Biochemist: The target is a bacterial Pleckstrin homology domain-containing protein from Bacillales, possibly just one domain of it.

Target sequence: MNLIASQPYYQVQREVSEGQQKRSVSDRRIDLYHDRITTHRREFLLTHVFDISYRRIGGGIGLLYLHTSIGVFSYTVNTDPKPFIALFKSMPTDSGRQGEGSS

The binder is a nanobody that starts as: EVQLVESGGGLVQPGGSLRLSCAASGFTISSKLMAWYRQAPGKGRELVAGILTGGNPGYADSVKGRFTISRDNAKNTLYLQMNSLRPEDTAVYYCAAYDEGRTSGRRTHHWGQGTLVTVSS

Co-folded model of the target and the binder:
């Protein structure tokens, strides 16, 4: 299974320890494969990702949104995600997919 | 009717360059998402690069930094500039166009006939 492309994102985590809030930043990737998209904690079948969009916030920061069958997931990006989005939208969509026979 | 005709393939040594062209007819090239695919012998077709209707390009990691997708709306032509070619780039290269707004998540793909690129010493 070959990785097609990656989109870096980062995640700010808040922890409460000994009565104080602490913050940490984790560097993560959204990885695009032929049949799926994976993130740090999630895996989506590609056919269950309806769209990827983004909104620039400013200062080189933006929000990338995965629009999926189970909800919209947002990711903070500091690189331009338009190239990654272009690849996702260029993926072929076969007529009918395996597993649609559950009726 | 939609037609796509690729050209510009050939034999080239490793490290060399080629520019592929895809002449489109039957639609305005800026109205569709366009892409380049390739198929090596004995393998399936793989996405190489895509360009959105707004002109934003994207590249598979295997070609990023070496290949450039572009279009010339006045000539209704899509291009793939391939630099620093490697033997693993040997494949038949196909131009593809995608209709937007199709129901049920389906997209109609239109393919060209392909143009052969051979990278060998």
């Amino acid at each position: 299974m070959n990785l097609i492309a990656s989109q870096p994102y980062y995640q700010v985590q808040r922890e409460v320890s000994e009565g104080q809030q602490k913050r940490s930043v984790s560097d993560r990737r959204i990885d695009l494969y032929h049949d799926r998209i994976t993130t740090h904690r999630r895996e989506f079948l590609l056919t269950h990702v309806f769209d990827i969009s983004y909104r620039r916030i400013g200062g080189g920061i933006g929000l990338l949104y995965l629009h999926t069958s189970i909800g919209v997931f947002s990711y903070t990006v500091n690189t331009d995600p338009k190239p990654f989005i272009a690849l996702f939208k260029s993926m072929p969509t076969d007529s009918g997919r395996q597993g649609e026979g559950s009726s | 009717e939609v037609q796509l005709v690729e050209s510009g393939g050939g034999l080239v040594q490793p490290g060399g360059s080629l520019r592929l062209s895809c002449a489109a007819s039957g639609f305005t090239i800026s109205s569709k998402l366009m892409a380049w695919y390739r198929q090596a012998p004995g393998k399936g077709r793989e996405l190489v690069a895509g360009i959105l209707t707004g002109g934003n390009p994207g590249y598979a990691d295997s070609v990023k930094g070496r290949f450039t997708i572009s279009r010339d709306n006045a000539k209704n032509t899509l291009y793939l500039q391939m630099n620093s070619l490697r033997p693993e780039d040997t494949a038949v290269y196909y131009c593809a166009a995608y209709d937007e707004g199709r129901t049920s998540g389906r997209r109609t793909h239109h393919w060209g006939q392909g143009t052969l690129v051979t990278v060998s010493s």

Which part of the target are we looking at?

Structural biologist: The site takes in a helix, roughly K82 to S90, and the following loop, M91 to D94, along with strand residues I4, A5 and F50 and loop residue L3. All the structures and binding effects we discuss are computed, not measured.

Biochemist: Each mutation is in the binder and is compared with the parent, the best design so far. Is the R107P mutant, in CDR3, predicted to bind more strongly than the start?

Structural biologist: No, weaker. Proline removes a positive charge and restricts the backbone, but neither design can be placed reliably on the target, so contacts can't tell us why. R107 stays.

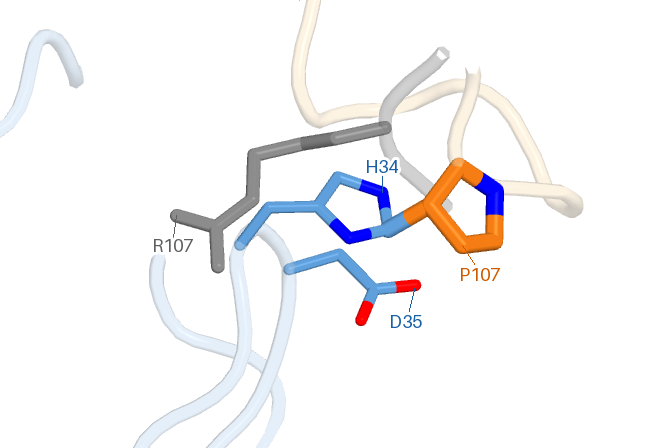
R107P near target H34 and D35, with the old binder laid onto the new pose, the old side chain gray, the new one orange and target residues blue. Dashes in these pictures mark polar contacts in a single prediction; the discussion ignores those that don't recur across predictions.

Biochemist: Does L52N, in CDR2, make this a better binder?

Structural biologist: No, it's predicted to be a worse one. A hydrophobic side chain becomes a polar amide, which might cost some packing, though both poses are too uncertain to show that.

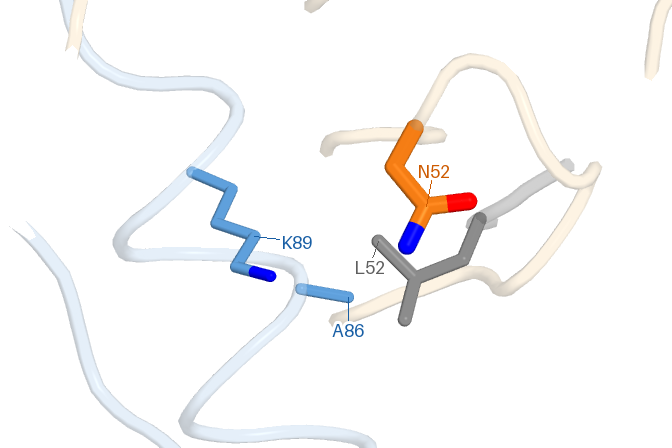
L52N with target A86 and K89.

Biochemist: Is L52R harmful or helpful to the complex?

Structural biologist: Harmful, the prediction says. Again there is no trustworthy pose. Since a neutral polar residue and a charged one both lose to leucine, I infer that this position prefers a nonpolar side chain.

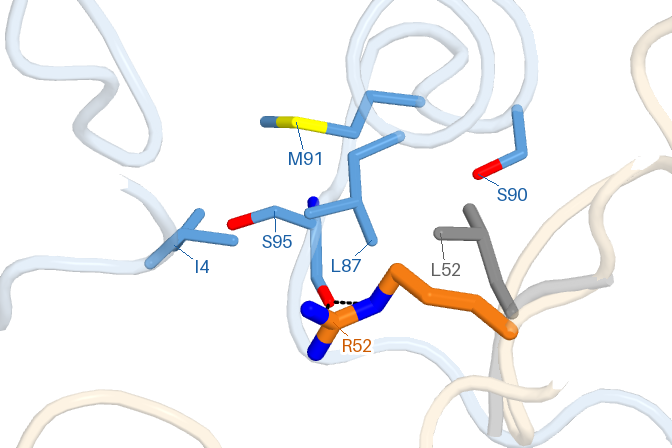
L52R with target I4, L87, S90 and M91, the old binder laid onto the new pose.

Biochemist: Back in CDR3, does S104P help or hurt?

Structural biologist: It helps predicted binding, and this mutant becomes the parent. The complex now has a credible pose, yet P104 makes no consistent contact with the target. Proline may act indirectly, by holding the loop in a shape that suits the site.

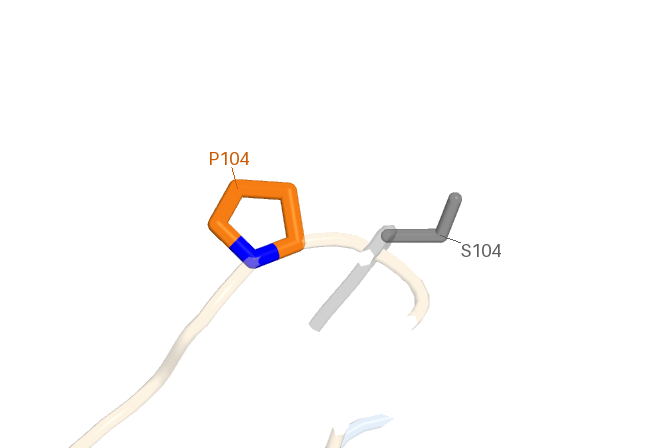
S104P, with no target residue close enough to draw.

Biochemist: Is the Y98F mutant, also in CDR3, a stronger binder than that parent?

Structural biologist: Yes, it's predicted to be stronger, and F98 carries forward. Tyrosine lies against target S90 and hydrogen-bonds to its backbone. Phenylalanine gives up that bond but rests on both S90 and P92 of the target, while binder H109 gains a hydrogen bond to the backbone of target R97. A plain aromatic ring probably suits the nonpolar proline surface better.

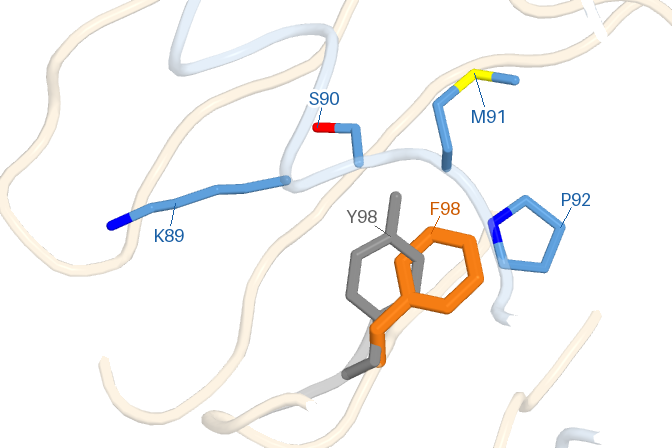
Y98F with target K89, S90, M91 and P92.

Biochemist: Does R102I, further along CDR3, improve the binder?

Structural biologist: No, it makes it worse in the model. Arginine leans on target F88 and hydrogen-bonds to the backbone of target M91, whereas the shorter, nonpolar isoleucine finds no lasting partner. The bond from binder H109 goes too. Binder L33 and W111 pick up contacts with target S90 and Q98 respectively, apparently too little to compensate.

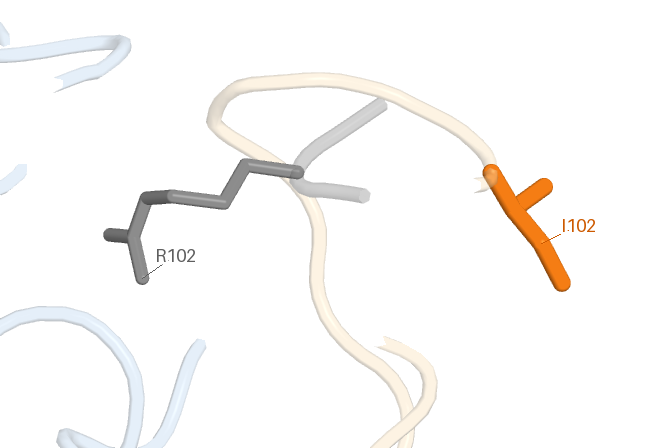
R102I, the old binder laid onto the new pose, with no target residue near enough to draw.

Biochemist: Is T108P, in the same loop, harmful or helpful?

Structural biologist: Very harmful, as predicted here. Threonine only grazes target R97, yet with proline the binder has no dependable pose. So slight a contact hardly explains that. Proline lacks a backbone NH and allows few backbone angles, so it may distort this part of CDR3.

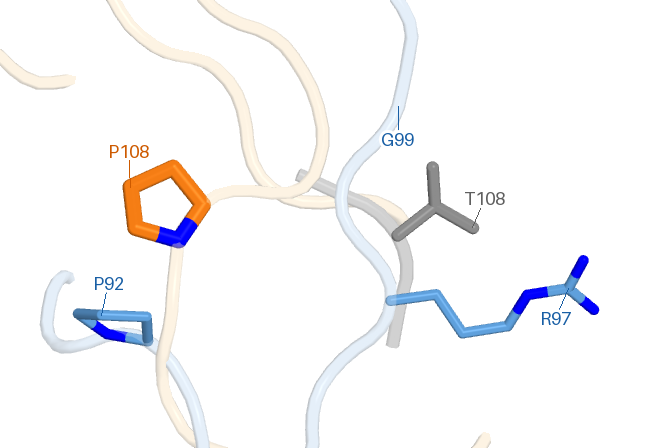
T108P laid onto the parent's pose, with target P92, R97 and G99.

Biochemist: Moving to CDR1, does L33T help or hurt?

Structural biologist: It helps the computed binding, so T33 joins P104 and F98 in the parent. Leucine touches target K89, while threonine meets both K89 and S90. Elsewhere, binder L52 gains contact with target I85, binder F98 reaches target M91, and the backbone of binder G105 hydrogen-bonds to target T93, although binder H109 loses its bond. The smaller side chain may let the nanobody settle closer to the helix.

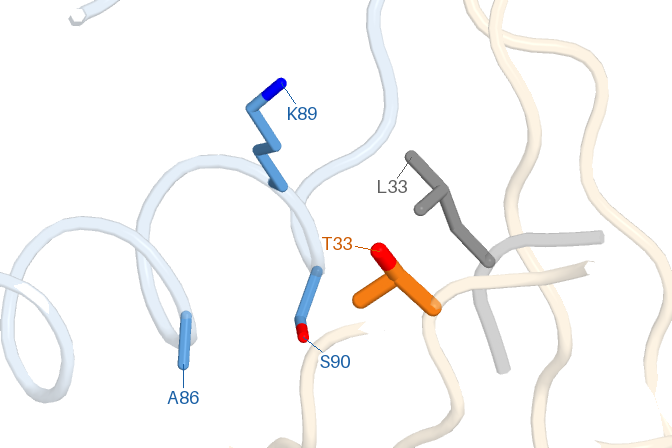
L33T with target A86, K89 and S90.

Biochemist: Is the nearby A35F mutant a stronger binder than this parent?

Structural biologist: No, it's expected to be far weaker. Alanine just brushes target S90, and with phenylalanine no reliable complex emerges. There is probably no room for a ring so near the helix.

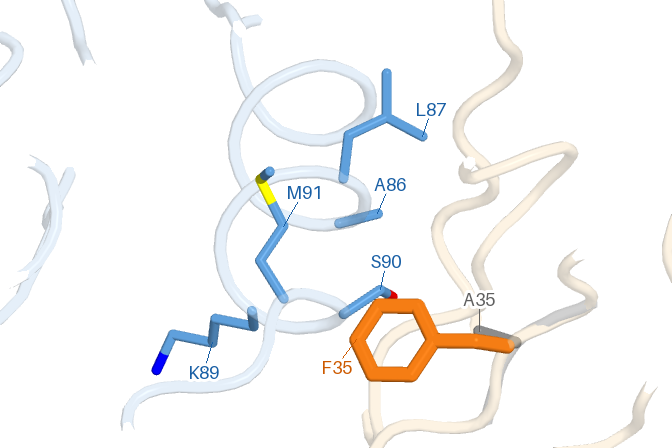
A35F laid onto the parent's pose, with target A86, L87, K89, S90 and M91.

Biochemist: Does A35L make it a better binder?

Structural biologist: No, a much worse one by prediction. Alanine's light touch on target S90 again gives way to an uncertain pose. An aromatic and an aliphatic replacement both fare badly, which points to size as the problem.

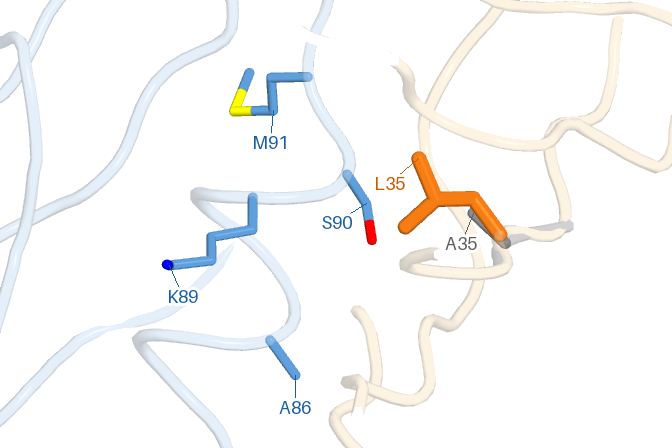
A35L laid onto the parent's pose, with target A86, K89, S90 and M91.

Biochemist: Is G58V, in CDR2, harmful or helpful to the complex?

Structural biologist: Severely harmful in the model. Glycine skims target P83, A86 and L87, and the valine mutant can't be placed with confidence. A branched side chain may push the helix away, or the binder may need a backbone shape that favors glycine.

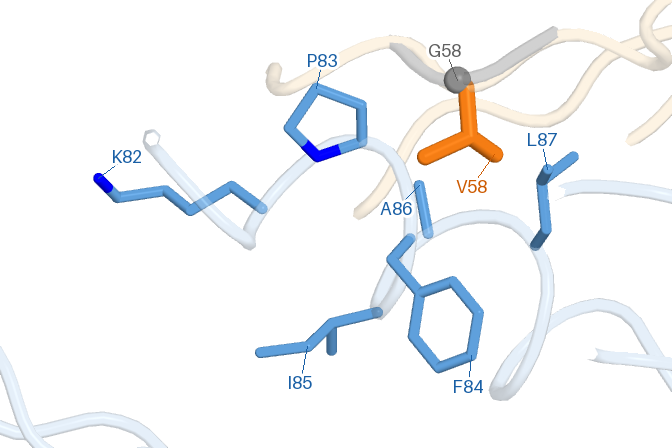
G58V laid onto the parent's pose, with target residues K82 through L87.

Biochemist: In the same loop, does N56S help or hurt?

Structural biologist: Neither; predicted binding is about the same, so the parent keeps N56. Asparagine and serine both sit against target K82, suggesting that either small polar residue can supply this contact.

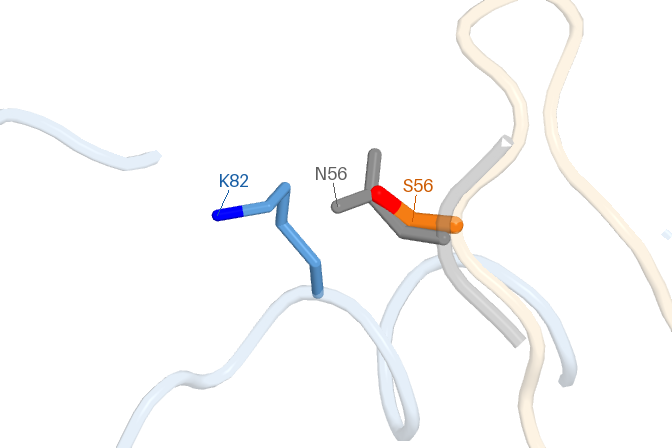
N56S with target K82.

Biochemist: Is the T103S mutant, in CDR3, stronger than the parent?

Structural biologist: No, it's computed to be roughly equivalent, and T103 stays. Neither residue engages the target consistently, so dropping a methyl group while keeping the hydroxyl plausibly changes little.

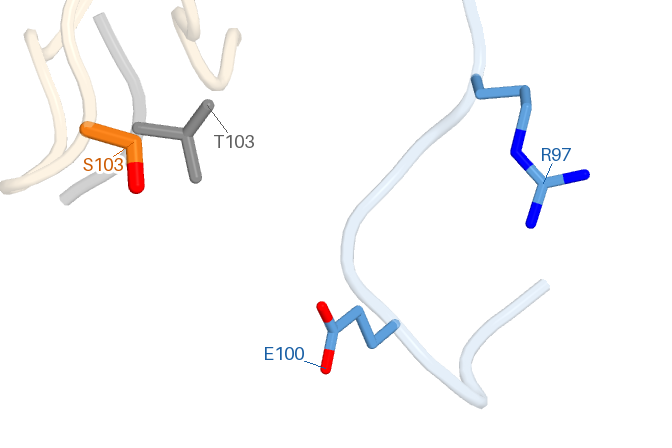
T103S with target R97 and E100.

Biochemist: Does F98L make the nanobody a better binder?

Structural biologist: No, the prediction is for a worse one. Phenylalanine spans target S90, M91 and P92, but leucine reaches only S90. Binder T33, L52 and N56 also lose their contacts with target K89, I85 and K82, respectively. Binder D61 gains contact with target A5 and a hydrogen bond to the backbone of target S6, so the nanobody may shift without the broad ring to seat it.

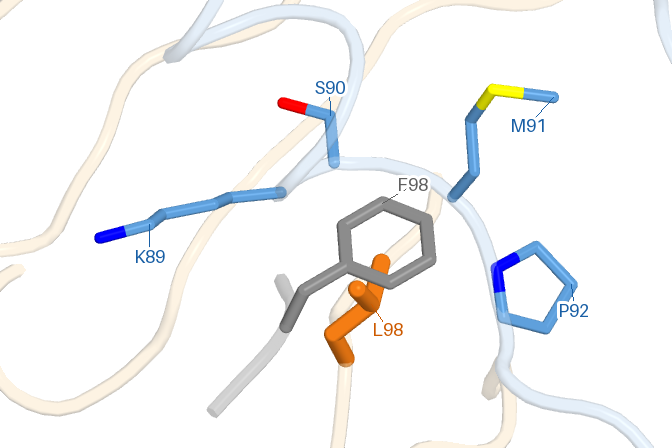
F98L with target K89, S90, M91 and P92.

Biochemist: Returning to CDR2, is L52F harmful or helpful?

Structural biologist: Predicted to be very harmful. Leucine nestles against I85, A86 and K89 on the target helix, while the phenylalanine mutant has no convincing pose. Taken with the earlier asparagine and arginine mutants, this suggests that the position needs leucine's size and shape as well as its hydrophobicity.

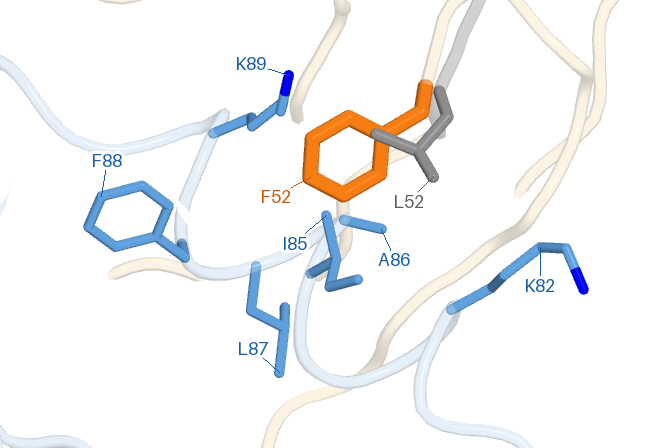
L52F laid onto the parent's pose, with target K82 and I85 through K89.

Biochemist: Does G105D, in CDR3, help or hurt?

Structural biologist: It hurts the modelled binding badly. The glycine backbone hydrogen-bonds to the backbone of target F50 and to target T93. With aspartate, the binder's placement becomes unreliable. Such a close approach between main chains probably leaves little space for a side chain, especially a charged one.

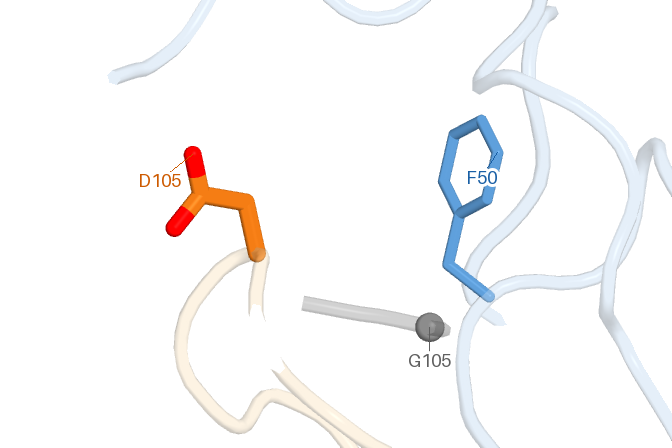
G105D laid onto the parent's pose, with target F50.

Biochemist: Is the R107Q mutant a stronger binder than the parent?

Structural biologist: No, far weaker by prediction. Arginine hydrogen-bonds to the backbone of target F88 and M91, lies along target F88 and K89, and bonds through its own backbone to target T93. Glutamine yields no settled pose. Exposed carbonyls at a helix's C-terminal end suit a positive hydrogen-bond donor, and the shorter, neutral glutamine probably can't fill that role. Proline couldn't either, which fits the earlier R107P result.

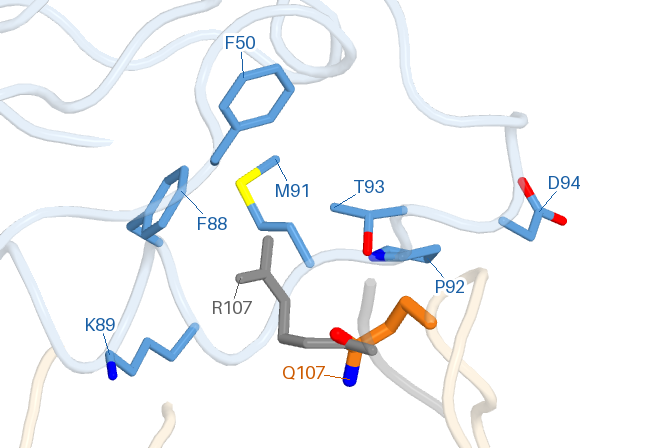
R107Q laid onto the parent's pose, with target F50, F88, K89, M91 and T93.

Biochemist: Which design comes out best overall?

Structural biologist: L33T+Y98F+S104P, which has a confidently modelled interface and is predicted to bind far better than the start.

Its sequence is: EVQLVESGGGLVQPGGSLRLSCAASGFTISSKTMAWYRQAPGKGRELVAGILTGGNPGYADSVKGRFTISRDNAKNTLYLQMNSLRPEDTAVYYCAAFDEGRTPGRRTHHWGQGTLVTVSS

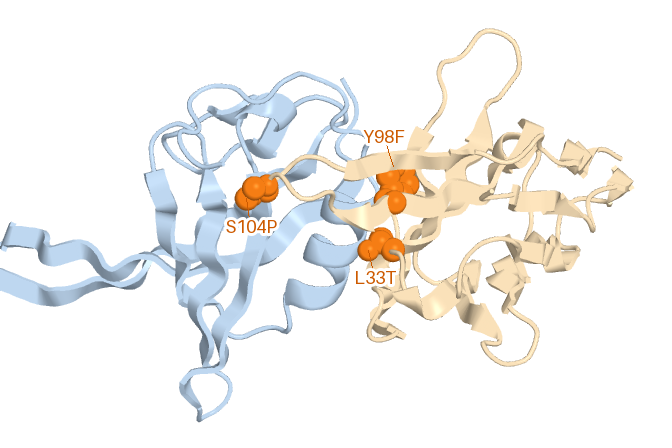
The whole final complex, with the target pale blue, the binder pale orange and the side chains of L33T+Y98F+S104P as orange spheres.

Biochemist: So what does this target want from a binder?

Structural biologist: The predictions favor a close fit along the target helix, with hydrogen bonds to the backbone around its end. On the binder, that means a compact threonine at 33, leucine at 52, and phenylalanine at 98 to cover target S90 through P92. In CDR3, glycine at 105 and arginine at 107 supply the main polar contacts, and proline at 104 may steady the loop.

The framework contributes too, though no mutant tests it. Binder Y37 hydrogen-bonds to the backbone of target S90, binder L47 rests on target L87 and S90, and binder D61 pairs its backbone with that of target I4. Binder positions 56 and 103 accept serine with little predicted change.

The predictions argue against adding bulk at binder A35, G58 or G105, putting a polar or aromatic residue at 52, and trading the ring at 98 for leucine. They also favor keeping the arginines at 102 and 107, and keeping proline out of 108. A residue that only lightly touches this target isn't necessarily free to change, because its small size may be what lets the rest fit.